Researcher: The target is a DNA/RNA-binding protein Alba-like domain-containing protein from Euplotidae, possibly just one domain of it: MEGGEQHPSENLIRVSLKRNWTFYTFLAKKLLHDHEVVELHALDTAIANAVEAAECLIHNGYATLEKMHTDSVEMKRNHGGTIAKAKIFIHLKRTKDFQAIYDSYEKERNERLQSQGIEQEA

The starting design is an 88-residue minibinder: SLIERIAELFREIGRRVLGSKGEAEAELDKLLDETVEAAYKAKSGAETARGFYRLLFRFKKIAQKNGLELSSEDKWRLLRIIKRAVKQ

Structure prediction before any mutation:
Amino acid sequence: MEGGEQHPSENLIRVSLKRNWTFYTFLAKKLLHDHEVVELHALDTAIANAVEAAECLIHNGYATLEKMHTDSVEMKRNHGGTIAKAKIFIHLKRTKDFQAIYDSYEKERNERLQSQGIEQEA
Amino acid sequence: SLIERIAELFREIGRRVLGSKGEAEAELDKLLDETVEAAYKAKSGAETARGFYRLLFRFKKIAQKNGLELSSEDKWRLLRIIKRAVKQ
Repeated sequence: MEGGEQHPSENLIRVSLKRNWTFYTFLAKKLLHDHEVVELHALDTAIANAVEAAECLIHNGYATLEKMHTDSVEMKRNHGGTIAKAKIFIHLKRTKDFQAIYDSYEKERNERLQSQGIEQEA
Repeated sequence: SLIERIAELFREIGRRVLGSKGEAEAELDKLLDETVEAAYKAKSGAETARGFYRLLFRFKKIAQKNGLELSSEDKWRLLRIIKRAVKQ
């Protein structure tokens, strides 16, 4: 039974500027498939990416905003002292309709991909 | 403009949340004017968004100092409109 316990980090996404927001939307959707709640964490300049991904998931019906908070996070330096950065914590809860929406999107995507080469002959 | 729409939302929420504390509302309004001025001089949408996100965190602090609270709904409204500035 201990081996079946989920750690919080398995449903935690650290959003950065290394990927665009669509990557984080995709990753969050995949984690929502397996977890009722997914957390997006973003520092400073990455906050907009996290908000964009969350808004996309909410607008398309995959999730609701369960809770959200903001805080300042102190980052340590080697010689002492700290710098403060803004951080956001977005908790997205899977909707009851998540699976139906997820399956419908995947069906339409697969059908579109199958038809692309044929439609070019028209 | 998007900058003006963001500023208007801050004023709307600020009046509702801080209106009972006139000095707190005035403090927010001054910071907002400074943020708007900086936004018009910003070289990128990301810089504009960063300025408004800093203002949001200061707004939260002003409210807390005065025994008032910025609701999750109001924070979410502000976060969403500010992120649109990144595309500018």

What does the site look like?

Modeller: All the complexes are computer models, so the structures and binding outcomes are predictions, with nothing measured. The target offers a helical face running from I47 to I58, a loop carrying D44 and T45, and strands that include L65, M68, T70, A86 and I88. The binder meets them with its third helix, including positions 50 to 60, and its fourth, including 72 to 87. Each trial alters the template, meaning the best design so far.

Researcher: Does V86L, in the binder's fourth helix, reduce affinity for the target?

Modeller: Yes, predicted affinity decreases. Leucine rests on target A48 as valine does, but binder Y53 and K83 lose their hold on that alanine, despite gains around target M68. The longer side chain may crowd its neighbours.

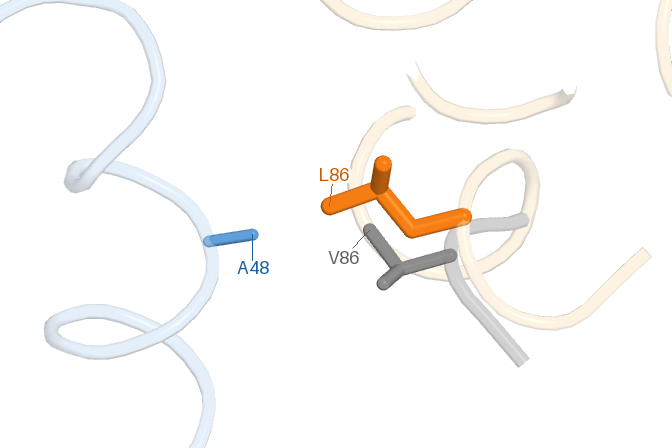
Binder swap V86L beside target A48, with the old side chain gray, the new one orange and target residues blue. Each close-up shows one of several predicted models, with close polar atoms joined by dashes; the description keeps to bonds found in a majority of the models.

Researcher: Rate K87A, next door: helps, hurts, or neutral?

Modeller: Neutral, by prediction. The lysine forms a salt bridge with target E52, while alanine makes no lasting contact. That bridge appears dispensable, perhaps because binder K83 also pairs with E52.

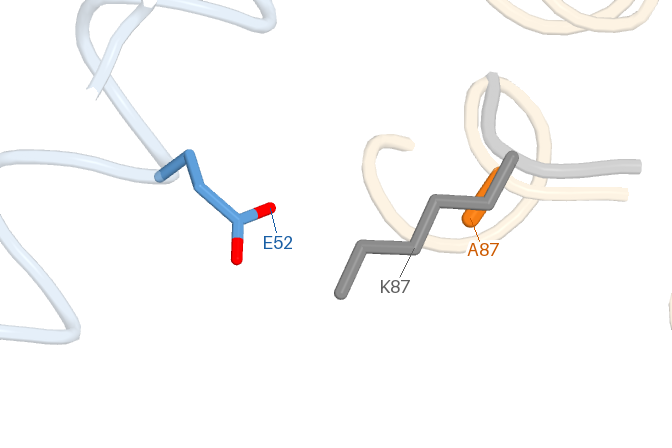
Binder swap K87A near target E52.

Researcher: After F57H, K75R, R80G and V86A together, does the binder attach better than before?

Modeller: No, it is expected to attach less well. Position 57 leaves target T70 and A86 for target S72, and position 75 trades packing on target M68 for a backbone hydrogen bond there. Glycine at 80 gives up the salt bridge to target E55, alanine at 86 only grazes target A48, and binder W76 loses target V51. Glycine also tends to destabilize helices, but no swap can be blamed individually.

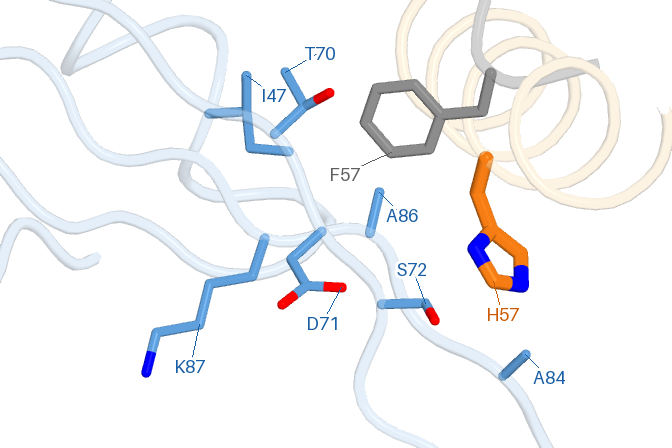
Binder swap F57H with target I47, T70, D71, S72, A84, A86 and K87.

Researcher: Does K60E, in the third helix, reduce affinity?

Modeller: No, computed affinity increases, and E60 enters the template. Lysine hydrogen-bonds to the backbone of target T70, whereas glutamate bonds to the threonine's side chain. A carboxylate is a good acceptor for a hydroxyl, which may explain the gain.

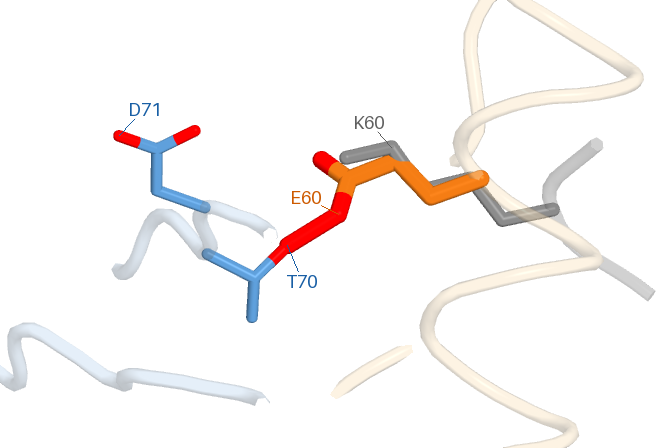
Binder swap K60E beside target T70 and D71.

Researcher: Rate F57L: does it help, hurt, or make no difference?

Modeller: It helps in the model, so the template takes L57. In the outgoing template, phenylalanine touches target I47, T70, A86 and K87. Leucine keeps T70 and A86 and picks up target D71 and S72, while binder Y53 slips off target A48. Lying along the strand from T70 to S72 may suit this position.

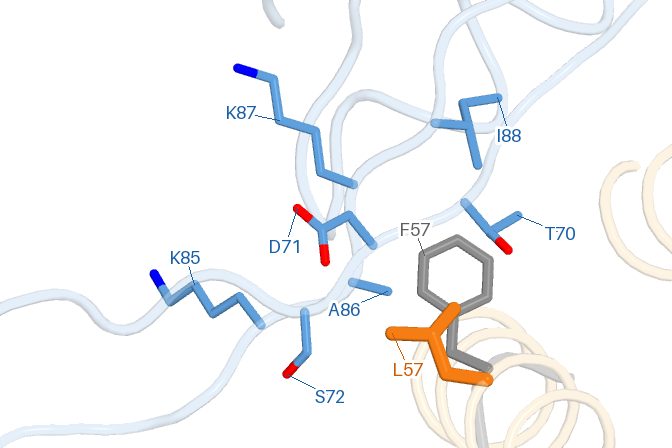
Binder swap F57L with target T70, D71, S72 and K85 to I88.

Researcher: With R50I, does the binder attach better?

Modeller: No, the prediction is about as before, and R50 stays. Isoleucine still lies against target D44 and T45 but cannot form arginine's salt bridge to D44. Binder S72 also loses a hydrogen bond to the backbone of target M68. Covering the loop seems to be enough here, even without a charge.

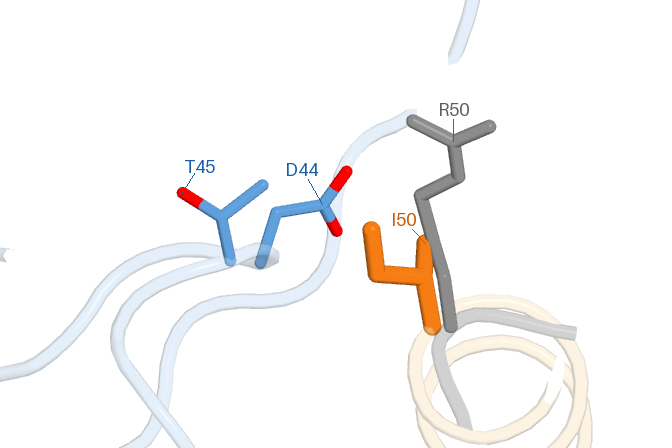
Binder swap R50I at target D44 and T45.

Researcher: Does R80Y, in the fourth helix, lower affinity?

Modeller: Yes, predicted affinity falls sharply. Tyrosine still touches target E55, but arginine's salt bridge is gone, and so is the bridge from binder K83 to the same glutamate. E55 is left without those positive partners and with a ring against it, a likely source of the penalty.

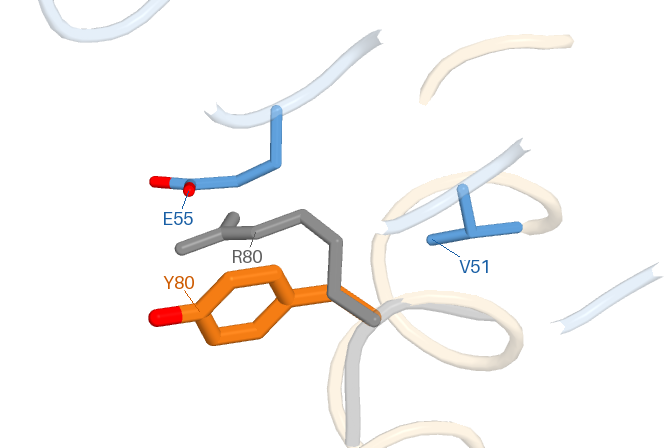
Binder swap R80Y beside target V51 and E55.

Researcher: How does R54K rate: helpful, harmful or neutral?

Modeller: Helpful, according to the prediction, and K54 joins the template. In the outgoing template the arginine, on the third helix, bridges to target D44, while lysine finds no steady partner. Elsewhere, binder S72 settles against target K67. These contacts do not clearly explain the improvement.

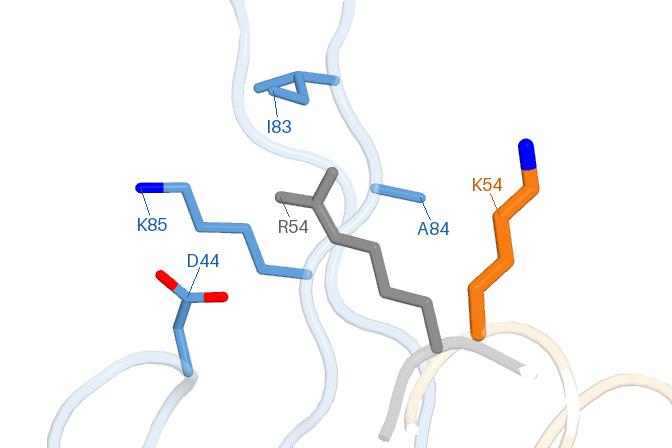
Binder swap R54K near target D44, I83, A84 and K85.

Researcher: Does the binder attach better after K87H?

Modeller: No, modelled binding is much the same, so K87 remains. By now the lysine only brushes target W21 and E52, and histidine makes a hydrogen bond to E52. As with alanine, what this end of the helix offers E52 seems to matter little.

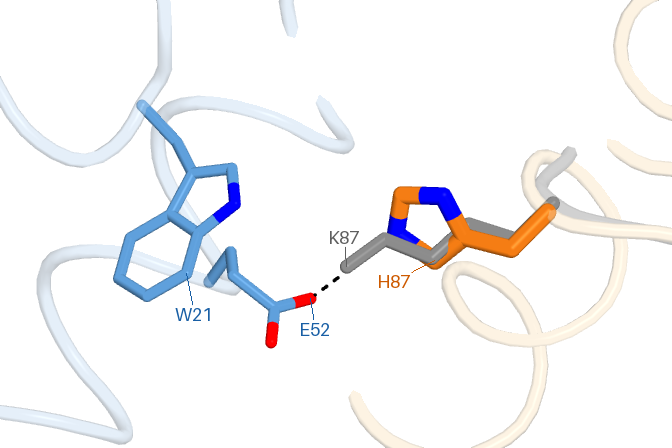
Binder swap K87H near target W21 and E52.

Researcher: Do K54R, L57Y, K75L and L79A together reduce affinity?

Modeller: No, predicted affinity rises, and all four pass into the template. The restored R54 hydrogen-bonds to target S72. Y57 keeps to target T70, D71 and S72 but leaves target A86. L75 packs against target M68 in place of lysine's backbone hydrogen bond, and A79 touches target V51 and M68 where leucine touches M68 and I88. Binder R50, L56 and E60 gain contact with target T45, T70 and H69, respectively. Leucine suits a greasy methionine, and a small residue at 79 may let the helices sit closer, but the credit belongs to the group.

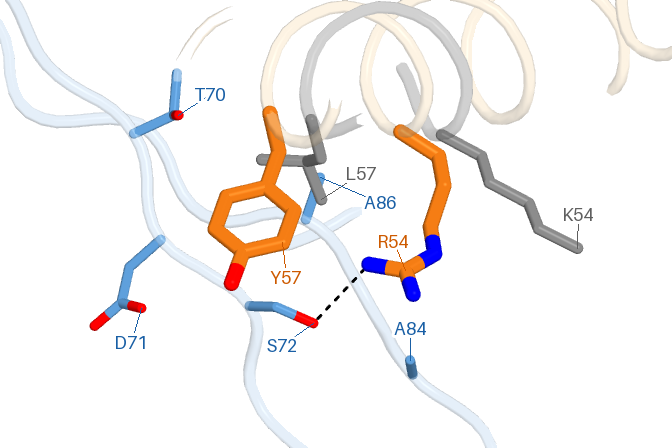
Binder swaps L57Y and K54R with target T70, D71, S72, A84 and A86.

Researcher: Rate Y53D: helps, hurts, or neutral?

Modeller: Neutral in the computed complex, so Y53 stays. Aspartate touches target I47 just as tyrosine does, although binder A79 loses target M68. The aromatic ring is apparently not essential at this spot on the third helix.

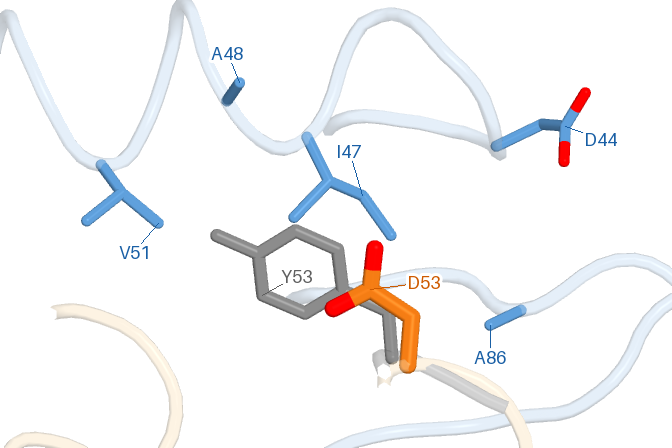
Binder swap Y53D with target D44, I47, A48, V51 and A86.

Researcher: After L56Y, does the binder attach better?

Modeller: No, it is predicted to attach far less well. Tyrosine keeps leucine's contact with target T70 and extends to target I88. However, binder R54 loses its hydrogen bond to target S72, and the binder's own S72 stops packing against target K67 and M68. The ring may be too bulky, levering the binder off the strand.

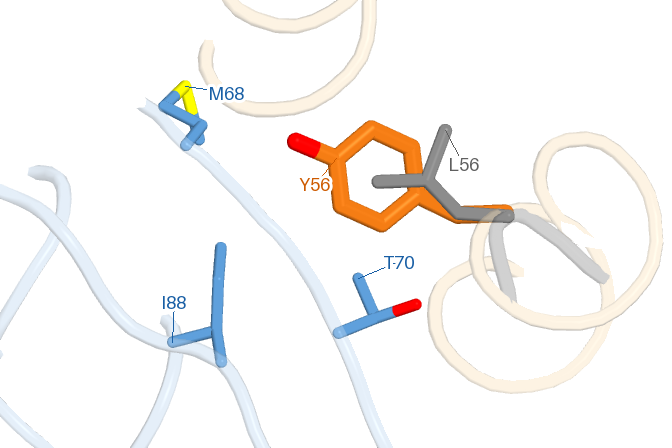
Binder swap L56Y against target M68, T70 and I88.

Researcher: Does combining Y53M, R54L, L56S and S72I reduce affinity?

Modeller: Yes, modelled affinity decreases. M53 stays on target I47, while L54 exchanges the hydrogen bond to target S72 for packing on target A84, K85 and A86. S56 scarcely reaches target T70. I72 lies on target L65 and K67, giving up serine's packing and backbone hydrogen bond at target M68. Binder R50 and E60 also lose target T45 and H69. A looser grip on the strand is a plausible cause, though the swaps cannot be separated.

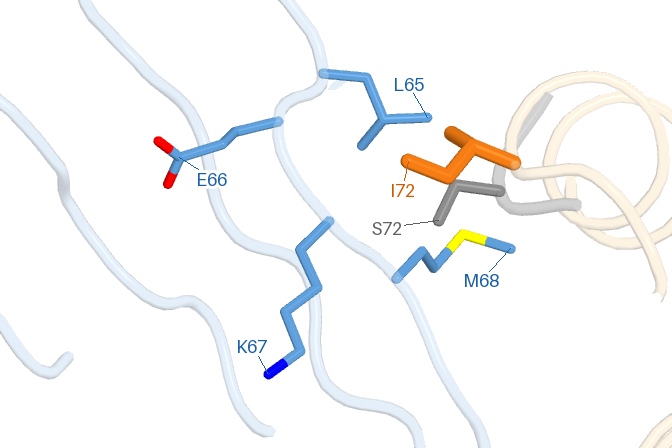
Binder swap S72I beside target L65, E66, K67 and M68.

Researcher: How do Y53F, S72Q, W76F and A79I rate as a set?

Modeller: They hurt badly, by prediction. F53 holds target I47, and Q72 keeps the backbone hydrogen bond to target M68 but loses serine's packing there and on K67. F76 retains target E55, I58, L65 and M68, yet misses V51 and A54, which tryptophan covers. I79 adds target I88. Binder R54 gains a bond to the backbone of target A84, while R50 and E60 again lose T45 and H69. The smaller ring may underfill the hydrophobic patch, but it is not tested alone.

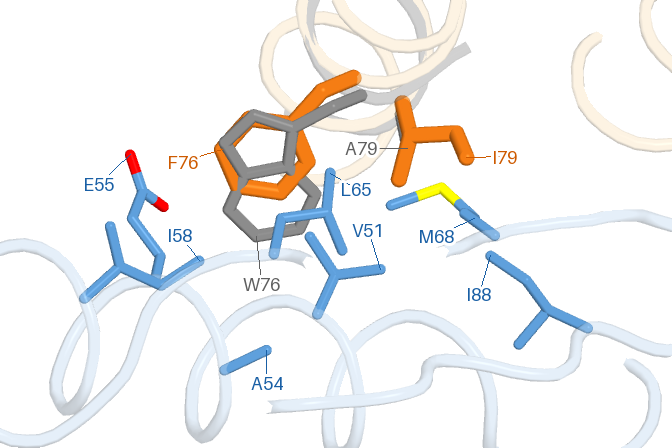
Binder swaps W76F and A79I with target V51, A54, E55, I58, L65, M68 and I88.

Researcher: With Y53R, R54K, L56F and S72D, does the binder attach better?

Modeller: No, it is expected to attach much more weakly. R53 keeps target I47 and reaches the loop, packing on D44 and T45 and forming a salt bridge and backbone hydrogen bond with D44. Binder R50 loses that loop, so one arginine seems merely to replace another. K54 drops the bond to target S72. D72 keeps target K67 and the backbone bond to M68 but no longer packs on M68. F56 touches target T70, and its ring may crowd the strand as tyrosine appears to, though the other swaps could contribute.

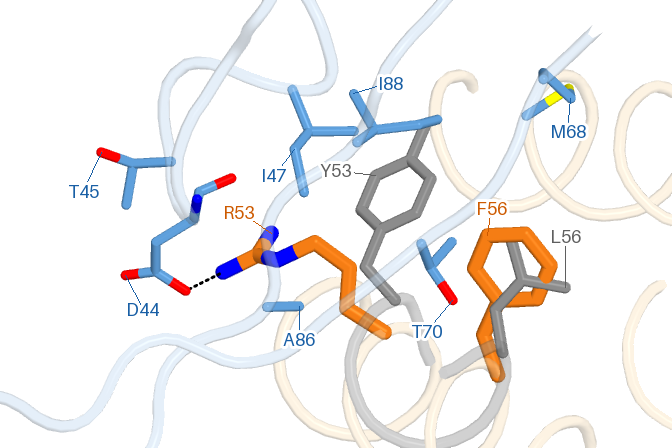
Binder swaps Y53R and L56F with target D44, T45, I47, M68, T70, A86 and I88.

Researcher: Does Y57S reduce affinity?

Modeller: No, predicted affinity holds steady, and Y57 is kept. Serine gives up the ring's packing along target T70 to S72, but hydrogen-bonds to that S72 and touches target A86. Binder R54 leaves S72 and takes over the D44 salt bridge from R50. Binder K61 pairs with target D71, Y53 regains target A48, and A79 loses target M68. The gains and losses seem to cancel.

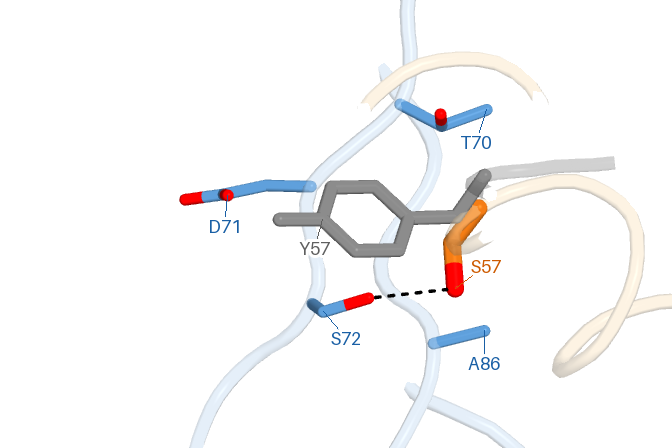
Binder swap Y57S with target T70, D71, S72 and A86.

Researcher: Which design is best overall?

Modeller: The template that comes from K54R, L57Y, K75L and L79A. Relative to the start it carries F57Y, K60E, K75L and L79A. It is predicted to bind far better, with a confidently modelled interface. Its sequence is: SLIERIAELFREIGRRVLGSKGEAEAELDKLLDETVEAAYKAKSGAETARGFYRLLYRFEKIAQKNGLELSSEDLWRLARIIKRAVKQ

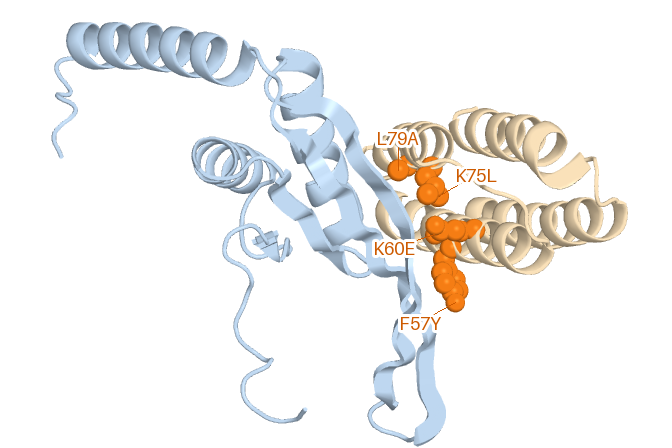
The whole final complex, with the target pale blue, the binder pale orange and side chains that differ from the start as orange spheres.

Researcher: What does this target want from a binder?

Modeller: The predictions favor a fourth helix that covers the hydrophobic patch around target V51, I58, L65 and M68 with W76, supported by L75 and a small A79, although those three are only varied in groups. Beside it, they favor positive R80 and K83 facing target E55, and a compact V86 on target A48. Along the target strand, they favor glutamate at 60 to hydrogen-bond with T70, leucine at 56, and serine at 72 against the M68 backbone.

Binder positions 50, 53 and 87 look tolerant, position 57 accepts tyrosine or serine, and the preference at 54 seems to depend on its neighbours. The models argue against an aromatic ring at 56, tyrosine in place of the charge at 80, and leucine at 86. Above all, they disfavor added bulk that makes its own contact while costing the neighbouring residues theirs.